# Designing a minibinder for a DUF2116 family protein

The target is a DUF2116 family Zn-ribbon domain-containing protein from Bacteroidota, or possibly one domain of it.

Target sequence: MEKLISCLECGGAMKGRRGKKFCSDQCRAAYHNTQKSDEEKKVLQLNSILRKNRSILKKLNPEGYTNLRPEVLKQLGFDFRFYTHQYKTDQDATYYFCYEWGYQVLEQQGKVLIVQWQKYMKPFSPLPK

Starting binder sequence: SLLERLVSIYAKLGHTDYLISRGIREARRRGPGAARILRRLEAMLRENDEKMDAVQELIKEAQ

Co-folded model of the target and the binder:
């Protein structure tokens, strides 16, 4: 009795060698289109998180430098997992940026310092692409 | 909105914290000659921290 396997897209029974995934070119194309759409949704979700993070930092720093407790950032919906890039100073301080707004962890004080990007921090770029 | 106004107040207190903290750092660098200034700046920081605690609770309530 020949063994039947299931198409990954439609679930339909089919015959085939080990590794066959789709019963037709149409099912193969549909499956890959769905995967591509799901991947794009994840990219858009990350972009939204980064934009929200940027907005929170901007609102909390109207005067250019702001010390505050990281709990307030989390309380306002900030997601510390995501940033666009880092900048390290000559004194080994690290700033984490969501675009042009960033922060530095002040571990000894249990606080963060909110900053805005400055021209001397040229590794920050709206690029690459 | 009330939440936006509270966030603005908190941001102002956070900038004040930054300025006081820089003053404290400078007073410590100068040493014993600035001891009275240092003590007063440290007291100001504690007062500002209490205000930040209070506003943080108000933000929580306004959410």
């Amino acid at each position: 009795m020949e063994k039947l396997i299931s198409c990954l897209e439609c679930g339909g029974a089919m015959k085939g060698r080990r590794g066959k995934k789709f019963c037709s070119d149409q099912c193969r194309a549909a499956y890959h289109n769905t995967q591509k759409s799901d991947e794009e949704k994840k990219v858009l979700q990350l972009n939204s998180i980064l934009r929200k993070n940027r907005s929170i930092l901007k609102k909390l720093n109207p005067e250019g430098y702001t010390n505050l407790r990281p709990e307030v950032l989390k309380q306002l919906g900030f997601d510390f997992r995501f940033y666009t890039h880092q900048y390290k100073t000559d004194q080994d301080a690290t700033y984490y940026f969501c675009y042009e707004w960033g922060y530095q962890v002040l571990e000894q004080q249990g606080k963060v310092l909110i900053v805005q990007w400055q021209k001397y921090m040229k590794p920050f770029s709206p690029l690459p692409k | 909105s009330l939440l936006e106004r509270l966030v603005s107040i908190y941001a102002k207190l956070g900038h004040t914290d930054y300025l006081i903290s820089r003053g404290i750092r400078e007073a410590r660098r100068r040493g014993p000659g600035a001891a009275r200034i240092l003590r007063r700046l440290e007291a100001m920081l504690r007062e500002n921290d209490e205000k930040m605690d209070a506003v943080q609770e108000l933000i929580k309530e306004a959410q």

All structures and effects on binding described here come from computer prediction, not from laboratory measurement.

## Step 1: K60E

What does reversing a charge late in the binder's second helix do?

Prediction: K60E is predicted to be harmless, with no real gain, so the starting design remains the incumbent, the best design so far. Lysine and glutamate both only graze target Q75, which suggests that charge matters little here.

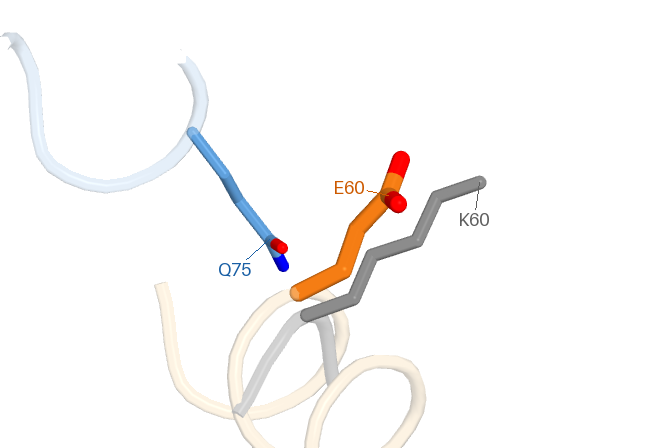
Binder replacement K60E beside target Q75, with the old side chain gray, the new one orange and target residues blue. Each close-up shows one of several predicted models, with close polar atoms joined by dashes; some don't hold up in repeat predictions, and the text doesn't count them.

## Step 2: G14A+M52L+Q56E

How does the binder fare with one replacement in its first helix and two in its second?

Prediction: Predicted affinity is far lower, and the incumbent stays. Binder A14 keeps glycine's backbone hydrogen bond to target N67 and adds contact with T66 and L68. Binder M52 rests on target L68, whereas the shorter, branched leucine only brushes R69. Binder E56 stays against target V72 and gains a salt bridge to R69. Crowding at position 14 or lost packing at 52 could outweigh that gain, but neither replacement is tested alone.

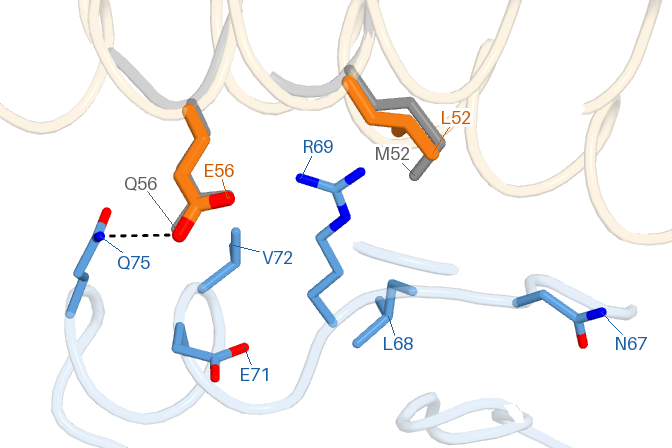
Binder replacements Q56E and M52L with target N67, L68, R69, E71, V72 and Q75.

## Step 3: Q56H

What happens when histidine replaces this glutamine in the second helix?

Prediction: Q56H is predicted to improve binding and gives a new incumbent. The glutamine touches target V72 and makes a backbone hydrogen bond with Q75, while histidine lies against E71, V72 and Q75. Binder K60 and Q63 also engage target Q75 more closely. A flat ring probably covers this helical surface better than a flexible chain does.

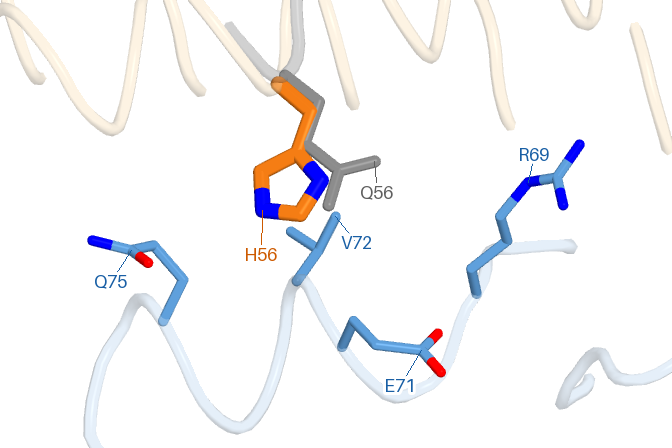
Binder replacement Q56H with target R69, E71, V72 and Q75.

## Step 4: A11D

How does aspartate compare with this alanine in the first helix?

Prediction: A11D is predicted to impair binding severely and is dropped. Binder A11 nestles against target L60 and P62, but with aspartate the model finds no reliable bound arrangement. A larger, charged group is probably costly against these nonpolar side chains.

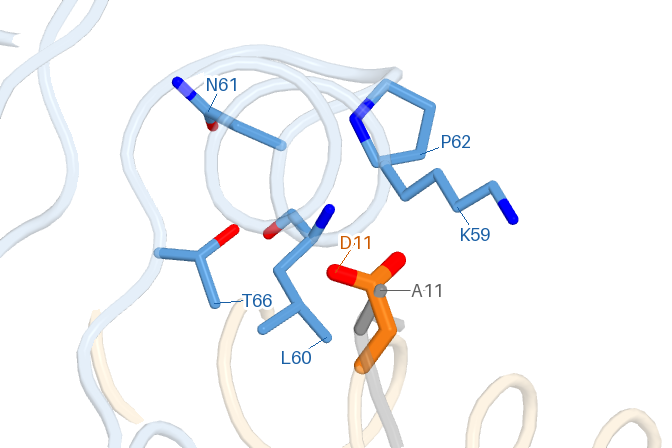
Binder replacement A11D with target K59, L60, N61, P62 and T66.

## Step 5: Y10Q

What follows from exchanging a first-helix tyrosine for glutamine?

Prediction: Predicted affinity increases, and Y10Q joins Q56H in the incumbent. Both side chains lie against target L68 and V72, so this contact needs no aromatic ring. Binder D17 gains packing against target K111, but the contacts do not clearly explain the improvement.

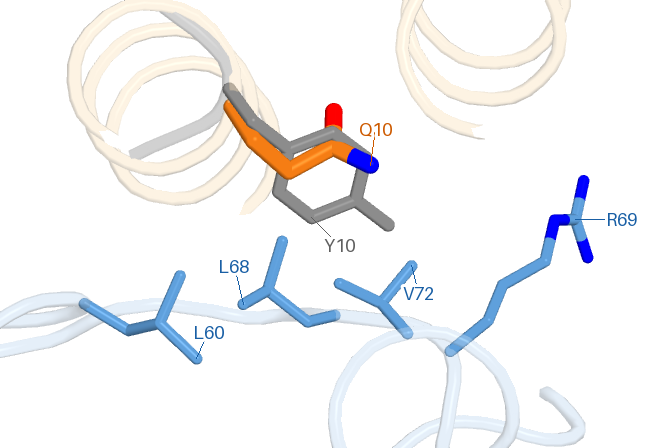
Binder replacement Y10Q with target L60, L68, R69 and V72.

## Step 6: D17W+Y18L+D53N

What is the effect of replacing two aspartates and a tyrosine across both helices?

Prediction: The combination is predicted to be very harmful, and the incumbent stands. In the incumbent, binder D17 hydrogen-bonds to target N67 and pairs with K111, binder Y18 rests on target Y65 and L113, and binder D53 pairs with target R69. The variant has no dependable docked structure. It removes two negative charges and the tyrosine ring together, so this step cannot single out a cause.

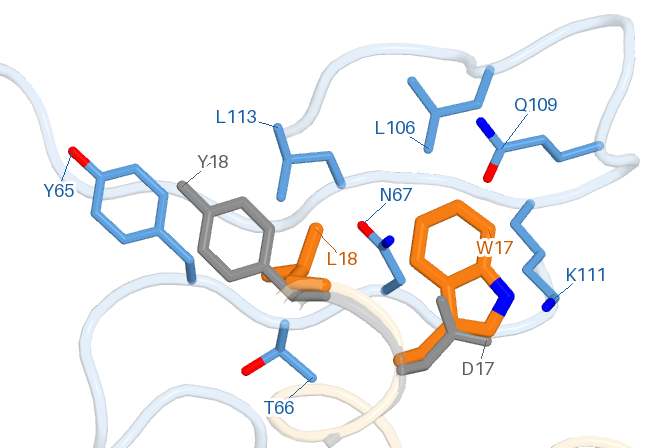
Binder replacements D17W and Y18L, laid onto the earlier design's pose, with target Y65, T66, N67, L106, Q109, K111 and L113.

## Step 7: D17T

How does threonine serve at this first-helix position?

Prediction: Predicted affinity is lower, so the binder keeps D17. Threonine still touches target N67 and K111, but loses the hydrogen bond to the former and the salt bridge to the latter. Its branched side chain probably cannot place a polar group where these partners need one.

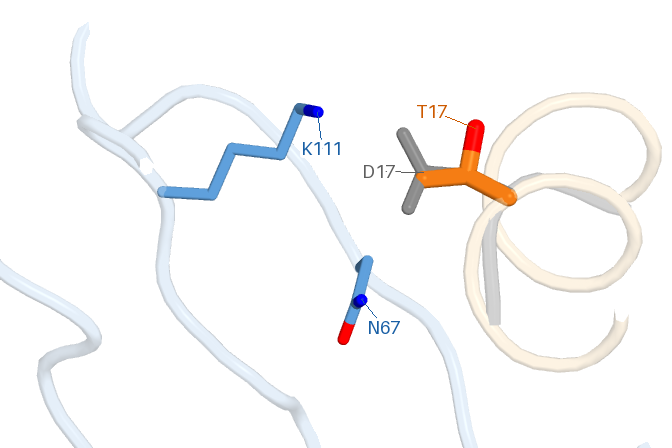
Binder replacement D17T with target N67 and K111.

## Step 8: Q10Y+D17N+E50A

What if tyrosine returns while each helix loses an acidic residue?

Prediction: Predicted affinity is about the same, and the incumbent is retained. Binder Y10 covers target L68 and V72, as glutamine does. Binder N17 hydrogen-bonds to target N67 and K111, giving up the salt bridge, and position 50 has no lasting target contact in either form. Elsewhere, binder S21 gains a hydrogen bond to target N67, and binder V7 leaves target L76. Since this set undoes step 5 without a clear cost, glutamine's advantage may depend on its context.

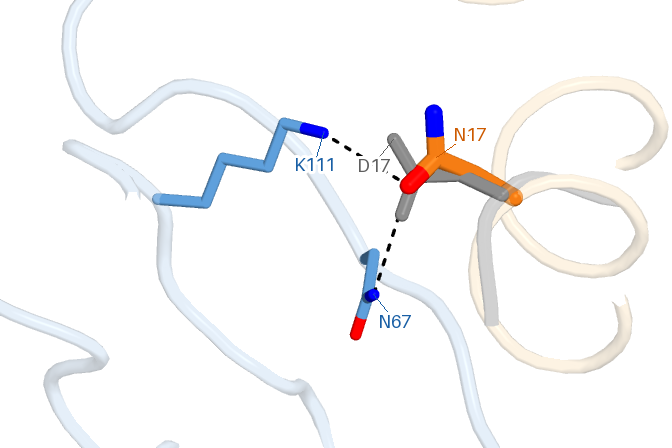
Binder replacement D17N with target N67 and K111.

## Step 9: A11K

What does lysine do in place of the first-helix alanine?

Prediction: Predicted affinity decreases sharply, and A11 stays. The lysine still touches target L60 and P62 and adds a hydrogen bond to the backbone of target K59. However, binder V7 loses target L76, binder Q10 loses target L68, and a salt bridge between binder K12 and target E63 disappears. The longer side chain may displace the helix. Together with step 4, this suggests a site suited to a small, nonpolar residue.

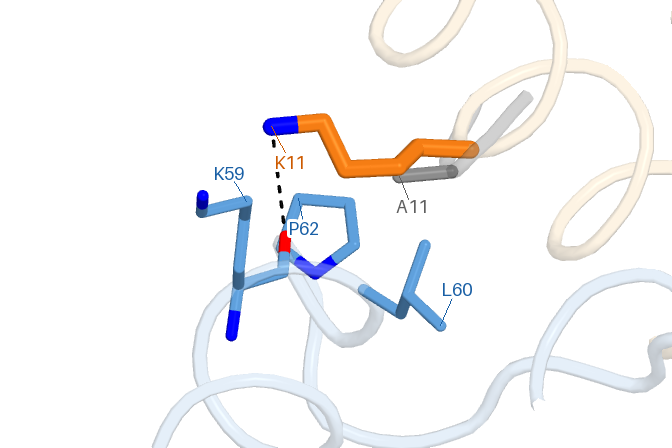
Binder replacement A11K with target K59, L60 and P62.

## Step 10: Q10W+Y18F+K60S

How do two aromatic replacements in the first helix combine with a serine in the second?

Prediction: Together they are predicted to impair binding greatly, and none is kept. In the incumbent, binder Q10 meets target L68 and V72, binder Y18 meets target Y65 and L113, and binder K60 meets target Q75. The variant cannot be placed on the target with confidence. Tryptophan may be too bulky for position 10, though it is not tested alone.

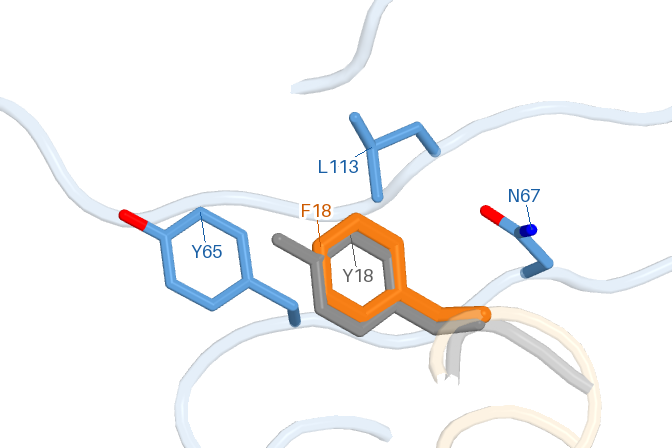
Binder replacement Y18F, laid onto the earlier design's pose, with target Y65, N67 and L113.

## Step 11: D17N

What happens when this first-helix aspartate becomes asparagine, with nothing else changed?

Prediction: D17N is predicted to be harmless but no better, so the incumbent holds. Asparagine keeps the hydrogen bond to target N67 and replaces the salt bridge to target K111 with a hydrogen bond. Set beside threonine's result, this suggests that well-placed hydrogen bonding matters more than negative charge.

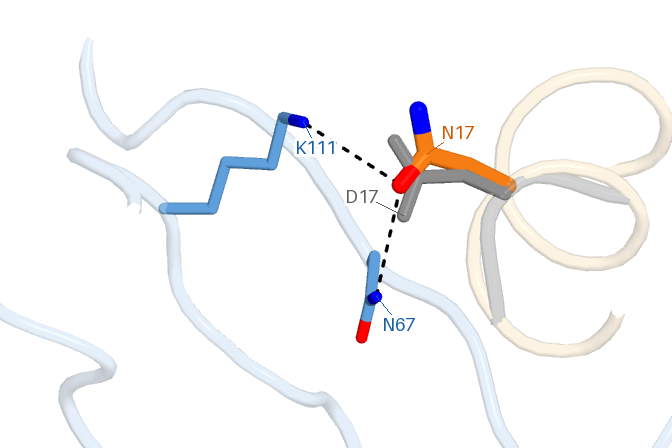
Binder replacement D17N with target N67 and K111.

## Step 12: E50A

What does this second-helix replacement do on its own?

Prediction: Predicted affinity is essentially unchanged, and E50A is not adopted here. Neither glutamate nor alanine makes a persistent contact with the target, which fits the lack of effect.

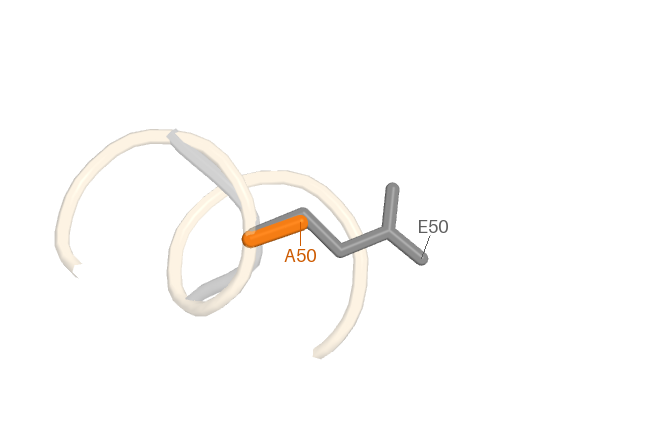
Binder replacement E50A, with no target residue close enough to be drawn.

## Step 13: Y18F

What is the effect of removing this first-helix tyrosine's hydroxyl group?

Prediction: Y18F is predicted to be harmless, without displacing the incumbent. Phenylalanine rests on target Y65 and L113 just as tyrosine does, so the hydroxyl appears dispensable. The loss in step 10 therefore more likely stems from Q10W, K60S or the combination.

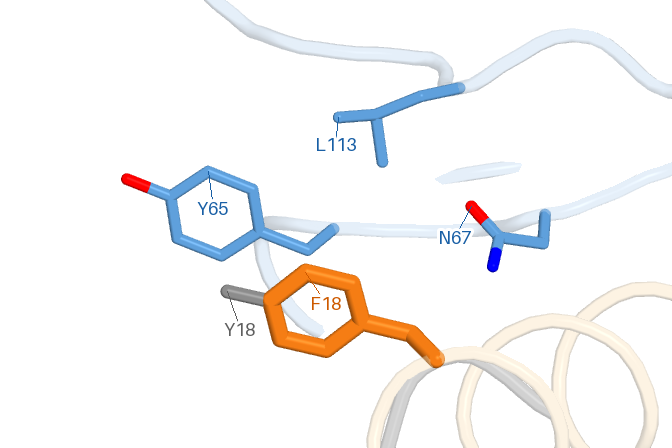
Binder replacement Y18F with target Y65, N67 and L113.

## Step 14: E50A+E57R+E61A

How does the design respond when three glutamates in the second helix are replaced?

Prediction: Predicted affinity is higher, and all three replacements enter the incumbent. None of these positions holds a steady target contact before or after, and binder K12 loses its salt bridge to target E63, so the contacts do not explain the gain. A shift in overall charge or helix stability might contribute. E50A alone makes no difference in step 12, and the other two are not tested separately.

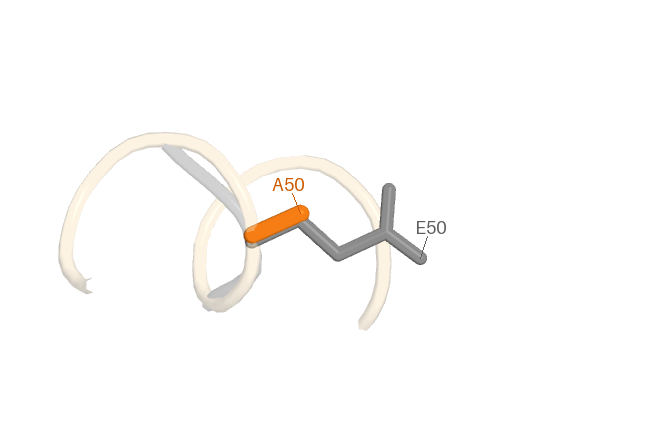
Binder replacement E50A, with no target residue near enough to appear.

## Step 15: H56Y

How does tyrosine compare with histidine in the second helix?

Prediction: Predicted affinity is about level, and H56 remains. Tyrosine lies against the same target residues, E71, V72 and Q75. This supports the idea that a flat ring suits the site, with no special need for histidine.

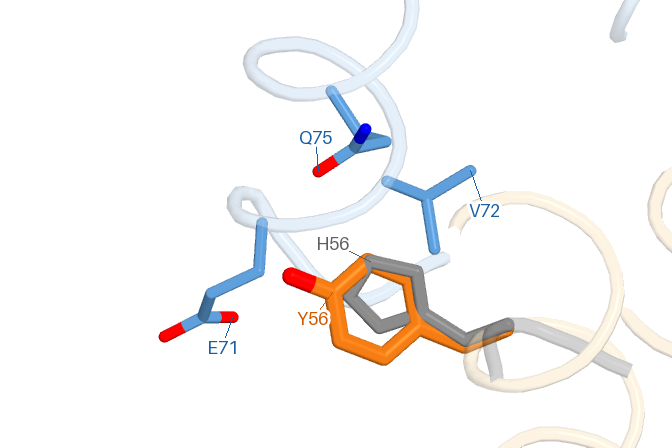
Binder replacement H56Y with target E71, V72 and Q75.

## Step 16: Y18L

What does leucine do in place of the first-helix tyrosine?

Prediction: Y18L is predicted to be very harmful and is discarded. Leucine touches target Y65 and N67 but no longer reaches L113. Farther away, binder Q10 loses target L68 and binder H56 loses target V72, while contacts around target Q75 rearrange. Since phenylalanine is tolerated, an aromatic ring spanning target Y65 and L113 probably helps seat the whole binder. This replacement alone could account for the loss in step 6.

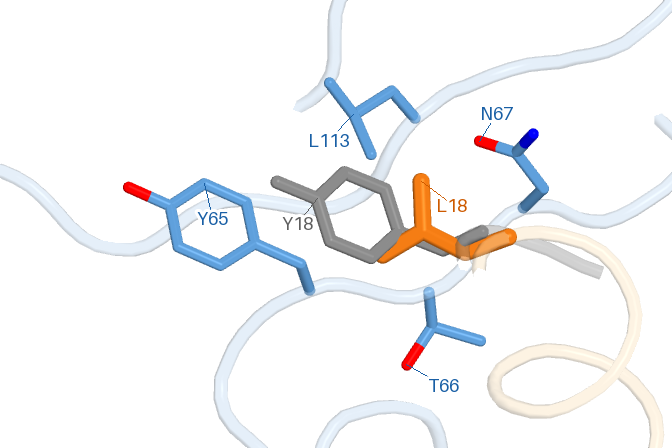
Binder replacement Y18L with target Y65, T66, N67 and L113.

## The final design

The best design overall is the incumbent from step 14, carrying Y10Q+E50A+Q56H+E57R+E61A. Its predicted affinity is far higher than that of the starting design, and its interface is modelled with confidence.

Final binder sequence: SLLERLVSIQAKLGHTDYLISRGIREARRRGPGAARILRRLEAMLRENDAKMDAVHRLIKAAQ

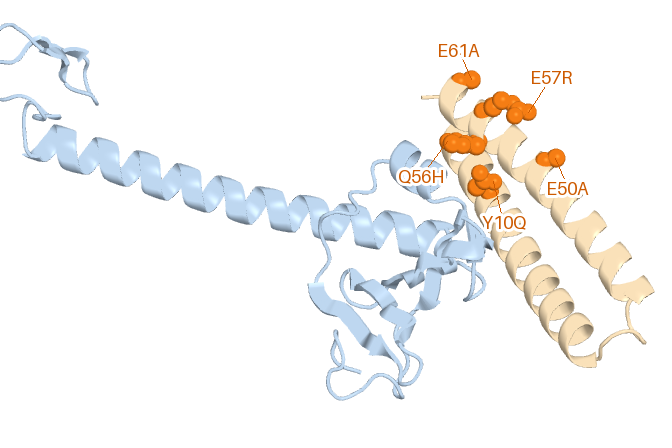
The whole final complex, with the target pale blue, the binder pale orange and side chains that differ from the start as orange spheres.

## What this target wants from a binder

In the binder's first helix, the predictions favor a small, nonpolar residue at position 11, against target L60 and P62, and an aromatic ring at 18, across target Y65 and L113. At 17 they favor aspartate or asparagine, able to hydrogen-bond with target N67 and engage K111. Glutamine at 10, against target L68 and V72, does at least as well as tyrosine.

In the second helix, they favor histidine or tyrosine at 56, lying over target E71, V72 and Q75. They also favor replacing the glutamates at 50, 57 and 61 as a set, although these make no steady target contact.

Other modelled contacts are not probed individually. Binder G14 and H15 hydrogen-bond to the target backbone at N67 and Y65, and binder V7 and M52 rest on target L76 and L68. Binder D49 and D53 pair with target K111 and R69, while binder Q63 hydrogen-bonds to target Q75.

The predictions argue against larger, charged residues at binder position 11, threonine at 17 and leucine at 18. They also caution against chasing an extra hydrogen bond or salt bridge at the expense of existing packing.